Nanobody variants against a bacterial cyclophilin-like protein

Our target is a bacterial protein containing a cyclophilin-like domain. The site we are looking at combines a short helical stretch with the strands and loops around it.

Here is the target sequence: MRISVSGNGKKILFDLNDSSAALDLYNQLPLTINVKNFSTNEKVFYPPESLNVKNTPMANAKKGTLAYYAPWADVVMFYDHFGKGSGLYELGEAVSGKELIESLSGIIEIEKVEK

And here is the starting binder, a nanobody: QVQLVETGGGLVQPGGSLRLSCTASGFTLRSSHMNWVRQAPGKGLEWLSGIIAYENNGYYADSVKGRFTISRDNAKNTLYLQMNSLQPDDTAVYFCAKPGPDANKTRNILAGLGYWGQGTQVTVSS

Co-folded model of the target and the binder:
Amino acid sequence: MRISVSGNGKKILFDLNDSSAALDLYNQLPLTINVKNFSTNEKVFYPPESLNVKNTPMANAKKGTLAYYAPWADVVMFYDHFGKGSGLYELGEAVSGKELIESLSGIIEIEKVEK
Amino acid sequence: QVQLVETGGGLVQPGGSLRLSCTASGFTLRSSHMNWVRQAPGKGLEWLSGIIAYENNGYYADSVKGRFTISRDNAKNTLYLQMNSLQPDDTAVYFCAKPGPDANKTRNILAGLGYWGQGTQVTVSS
Repeated sequence: MRISVSGNGKKILFDLNDSSAALDLYNQLPLTINVKNFSTNEKVFYPPESLNVKNTPMANAKKGTLAYYAPWADVVMFYDHFGKGSGLYELGEAVSGKELIESLSGIIEIEKVEK
Repeated sequence: QVQLVETGGGLVQPGGSLRLSCTASGFTLRSSHMNWVRQAPGKGLEWLSGIIAYENNGYYADSVKGRFTISRDNAKNTLYLQMNSLQPDDTAVYFCAKPGPDANKTRNILAGLGYWGQGTQVTVSS
């Protein structure tokens, strides 16, 4: 499964893993949604429906990791190192455009992409 | 005022089961992310499980995945932890906990918890 994240003239492609949470995100697309910055390493958005992490591996997050933080029910695009943490699950990784994540702002479009 | 009261602890043999209850007052349990945490003798706090607001599915630390099940009964404003296949190293005080006002400023679940029960003792011994 591949998705695109587009906003303010930027486009990032992520390959999703085969986890239950990644499928739940994929099945909510397309989304038009606000992106927010968190800390010095994350751009986040809140999908309309929470993701089921039943069969989802814990993340070891670095630049380009797409993750889900269950306590806040937000999807996280990492633009710098984080590592591991309880409640943080991996959805996939950037295959292009990971350098653009840090400058994402405002309204983004999230869409399914044929691989 | 937020209050959390754990019950259901006790002495159990290895391989046994217990169900812990946490009765909440001062807030609607359905609308909060709820957690179970334990502290074994002489050890630090260990986050075990969480359940997201408005959802019925839980998520778990690797140490308890497959053995423990978090659930809640919104009509009774009560959180549960079903514990199966208990072993001596599960001996601990078990707490239910709710995120505090600044939980959205940290990705550390334990650091974000601001309201705690008194705990209930679980002892697993042969």

Numbering runs sequentially along each chain and follows no antibody scheme. All the structures and binding outcomes here come from computation, not measurement.

The target's helical stretch holds A70, P71 and W72. Nearby are the aromatic F38, Y69, F82 and Y89, the acidic E42 and D74, and loops carrying S50 and S86. The nanobody meets this surface with its three binding loops, CDR1 to CDR3, and its framework residue W47.

We begin in CDR3 with A103F, and predicted affinity decreases. The binder's alanine only grazes the target's W72, and with phenylalanine the complex cannot be modelled reliably. There may be too little room for a ring, so we keep alanine.

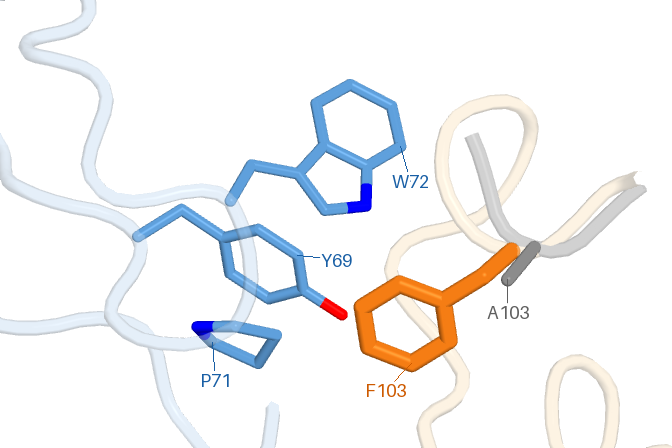
A103F is overlaid on the earlier design's pose near target Y69, P71 and W72, with the old side chain gray, the new one orange and target residues blue. The close-ups each come from a single predicted structure, whose polar contacts are dashed; the description keeps to bonds found in a majority of the models.

With H33T+R107L, predicted affinity decreases sharply. The binder's H33, in CDR1, rests against target P71. Its R107, in CDR3, lies among target F38, Y69, W72 and F82, forms salt bridges with E42 and D74, and makes a backbone hydrogen bond to Y69. The variant has no dependable placement. Leucine cannot form those salt bridges, a likely cause, although the pair does not separate the two mutations.

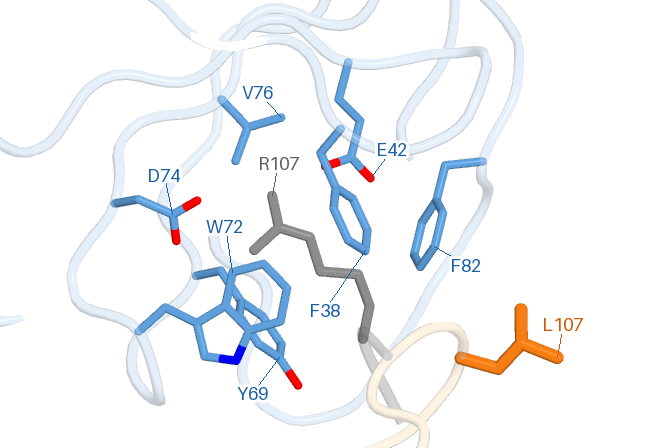
R107L is overlaid on the earlier pose, with target residues including E42, Y69, W72 and D74.

I109S also brings a large decrease in predicted affinity. This CDR3 isoleucine sits against the target's P71 and S86, and with serine no clear binding arrangement emerges. A small polar group is probably a poor substitute for hydrocarbon against the proline ring.

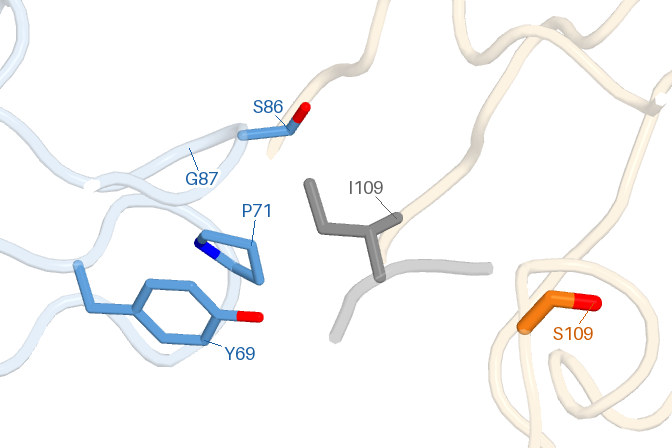
I109S is overlaid on the earlier pose beside target Y69, P71, S86 and G87.

Moving to CDR2, we try Y59W, and predicted affinity decreases. The tyrosine spans target V53, A70, P71, G87 and Y89, whereas the tryptophan variant cannot be placed with confidence. Its larger ring system may not fit that surface. The starting nanobody remains the best design so far.

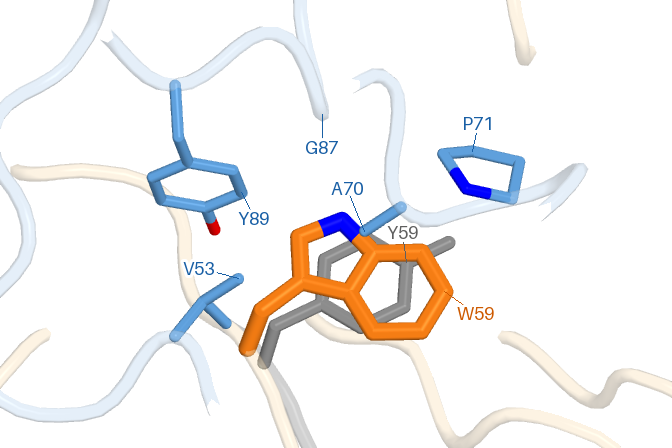
Y59W is shown with target V53, A70, P71, G87 and Y89.

For H33T+N104K, predicted affinity increases. Threonine only brushes target P71, where histidine had fuller contact, and in CDR3 the lysine lies against target W72 as asparagine did. A long, positively charged side chain can suit a tryptophan ring, but we cannot credit either mutation alone. We carry both forward.

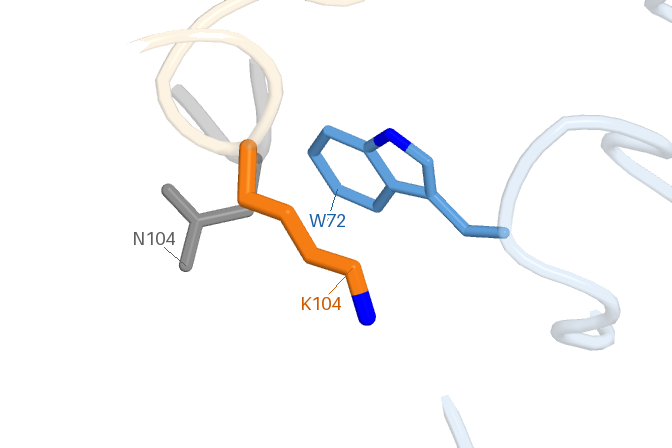
N104K is shown beside target W72.

On this background, A103I+T106R decreases predicted affinity greatly. Both original CDR3 residues make only glancing contact, A103 with target W72 and T106 with target F38, Y69 and W72. The variant yields no reliable complex. Extra bulk at either position might crowd these rings or reshape the loop, and we keep neither mutation.

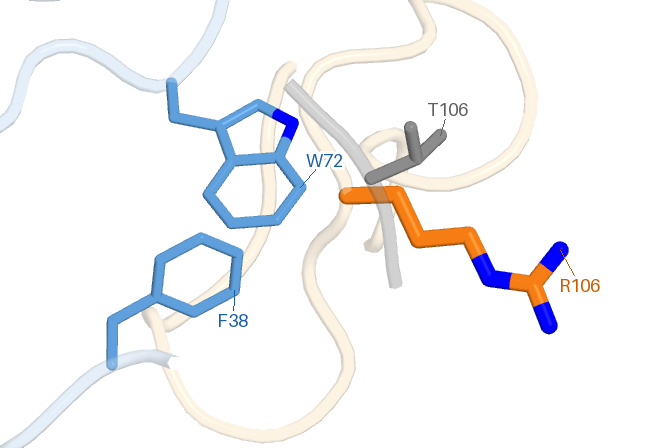
T106R is shown with target F38 and W72.

Now take Y59E+A103S, where predicted affinity decreases steeply. In the best design so far, Y59 lies against target A70, P71 and Y89, and A103 skims target W72. With both replaced, the nanobody's position is uncertain. A charge on that largely nonpolar patch could be costly, though the serine may contribute too.

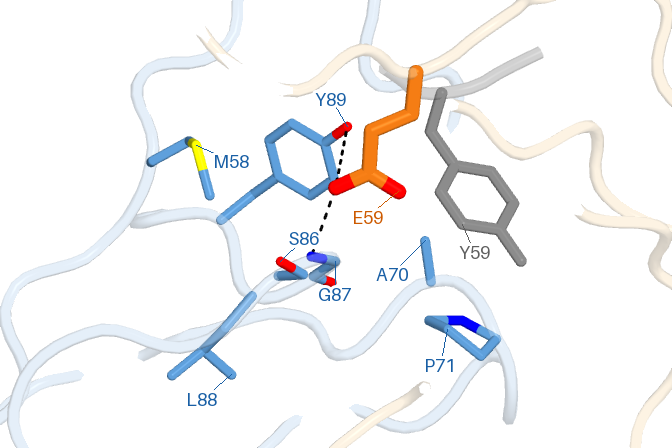
Y59E is shown with target residues including A70, P71 and Y89.

Y59H, on its own, gives a large decrease in predicted affinity. Tyrosine's contacts with target A70, P71 and Y89 give way to a complex that cannot be confidently modelled. A ring alone seems insufficient, perhaps because histidine is smaller and more polar.

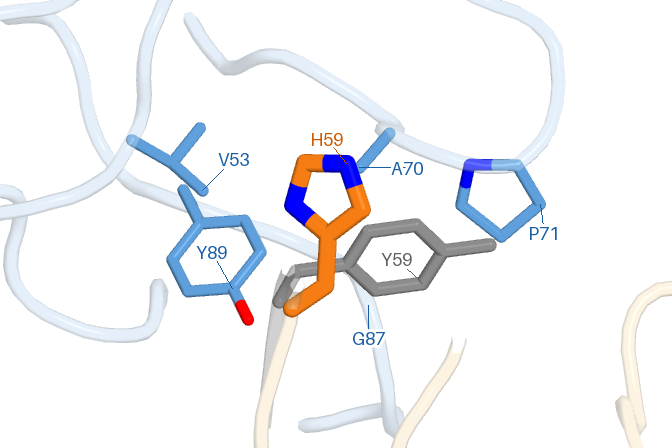
Y59H is overlaid on the earlier pose near target V53, A70, P71, G87 and Y89.

With Y59M, predicted affinity is essentially unchanged. Methionine keeps the contact with target Y89 but loses those with A70 and P71, so contacts alone do not explain the tie. Taken together, the variants here suggest a preference for a largely nonpolar side chain less bulky than tryptophan. Tyrosine stays.

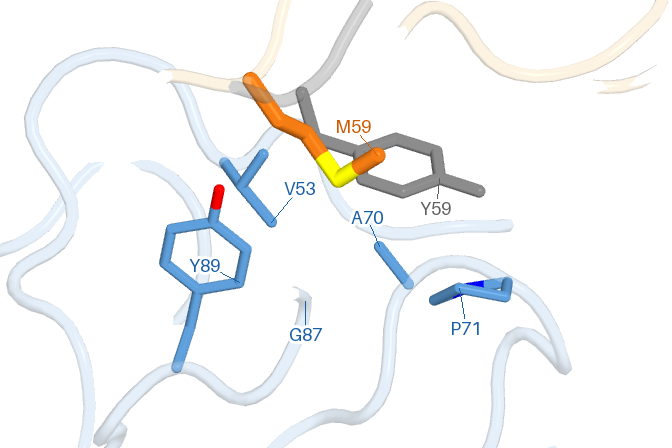
Y59M is shown with target V53, A70, P71, G87 and Y89.

Back in CDR1, T33N increases predicted affinity. Where threonine only brushed target P71, asparagine forms a hydrogen bond to its backbone. That bond plausibly outweighs the accompanying loss of contact between binder K104 and target W72. This becomes the best design so far.

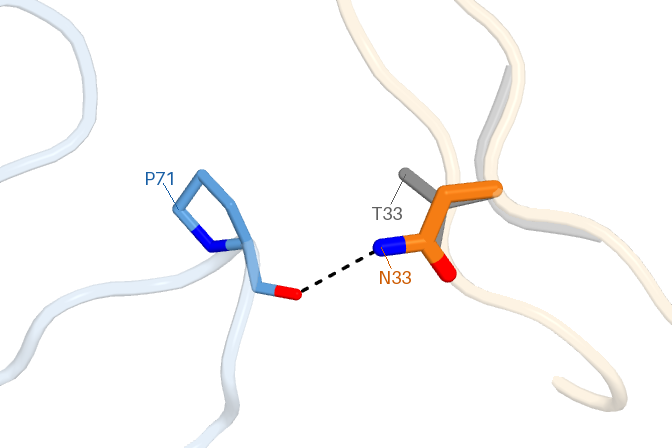
T33N is shown beside target P71.

Next comes G58P in CDR2, and predicted affinity increases. Glycine has no consistent target contact, and proline just reaches target V53. Elsewhere, binder N57 gains a hydrogen bond to target S50 and binder K104 returns to target W72, while binder I52 loses its contact with target A70. Proline restricts the backbone, so it may act by setting the loop's shape. We keep it.

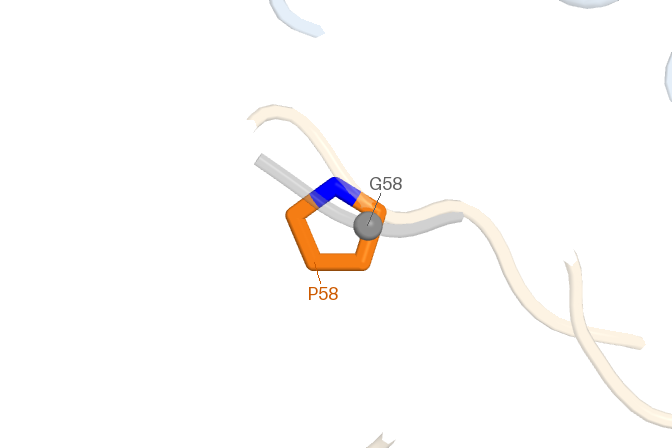
G58P is shown with no target residue close enough to be drawn.

With N33T+E55A, we see an increase in predicted affinity. Both positions trade a hydrogen bond for faint contact, binder residue 33 with target P71 and residue 55, in CDR2, with target S50. Meanwhile, binder I52 settles against target S50 and A70, and binder N57 against target N52. Binder Y60 loses a backbone hydrogen bond to target Y89, and R107 loses packing against target E42 while keeping the salt bridge. A closer CDR2 fit may repay these losses, but neither mutation is isolated here. Both go forward.

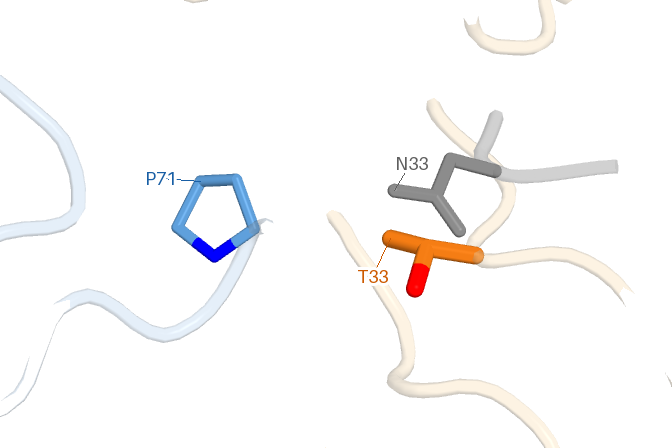
N33T is shown beside target P71.

I52T+K104L decreases predicted affinity by a wide margin. Threonine scarcely reaches target S50 and A70, which isoleucine covered, while leucine still meets target W72 but lacks lysine's charge. Binder N57 and Y59 also lose contact with target N52 and G87, respectively. Looser CDR2 packing, the missing charge or both could be responsible, and we set the pair aside.

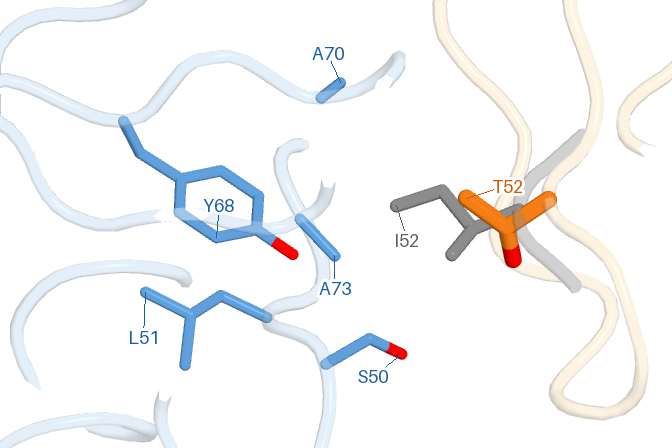
I52T is shown with target S50, L51, Y68, A70 and A73.

For K105W in CDR3, predicted affinity decreases. Lysine and tryptophan alike only skim the target's F38 and W72, so the large ring adds no firm contact. The contacts do not explain the decrease, and lysine stays.

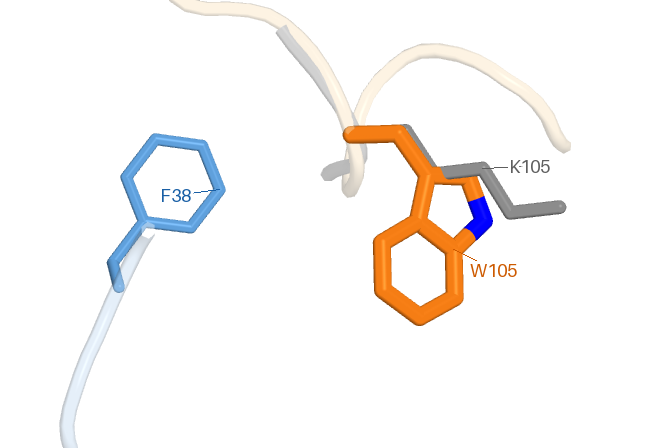
K105W is shown beside target F38.

With R107H, predicted affinity decreases sharply. Histidine still lies among target F38, Y69, W72 and F82 and keeps the backbone hydrogen bond to Y69. It also touches and hydrogen-bonds to E42, but the salt bridges to E42 and D74 are gone. Histidine is shorter and mostly neutral, so we can infer that arginine's reach and charge matter, consistent with the earlier leucine variant.

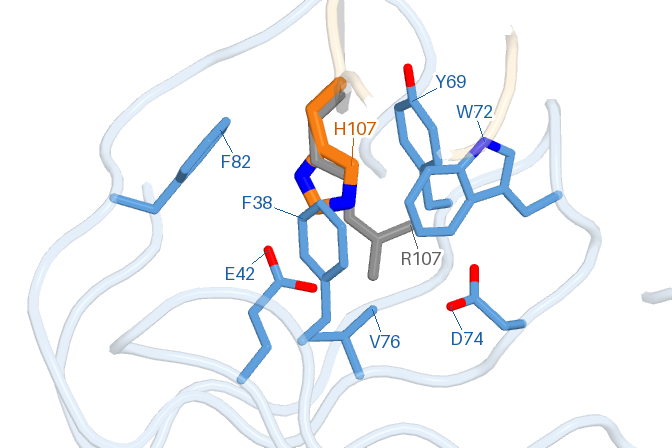
R107H is shown with target residues including F38, E42, Y69, W72, D74 and F82.

The best design overall carries H33T+E55A+G58P+N104K. Its predicted affinity is far higher than that of the starting nanobody, and its interface is modelled with confidence.

Here is its sequence: QVQLVETGGGLVQPGGSLRLSCTASGFTLRSSTMNWVRQAPGKGLEWLSGIIAYANNPYYADSVKGRFTISRDNAKNTLYLQMNSLQPDDTAVYFCAKPGPDAKKTRNILAGLGYWGQGTQVTVSS

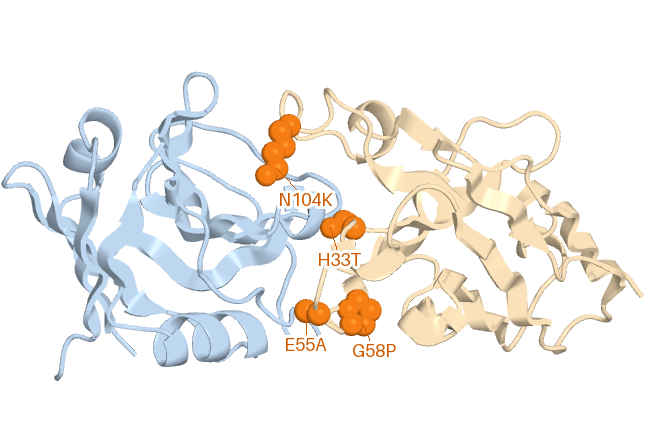
The whole final complex is shown with the target pale blue, the binder pale orange and side chains that differ from the start as orange spheres.

So what does this target want from a binder? In CDR3, the predictions favor arginine at 107, reaching among the target's aromatic rings to E42 and D74, and a hydrophobic isoleucine at 109 against target P71 and S86. Lysine at 104 lies against target W72 in the best design, though that position never changes alone. Framework W47 also meets target S86, but is untested.

In CDR2, the predictions favor tyrosine at 59 over target A70, P71 and Y89, with methionine tolerated, and proline at 58. The favored arrangement also has alanine at 55, nonpolar I52 against target S50 and A70, and polar N57 hydrogen-bonded to S50. In CDR1, asparagine at 33 beats threonine as a single mutation, yet the best design manages without its hydrogen bond.

The predictions argue against removing the charge at 107, putting serine at 109, or using an oversized or strongly polar side chain at 59. They also discourage added bulk at 103 and 105, and possibly 106, where the binder only grazes the target.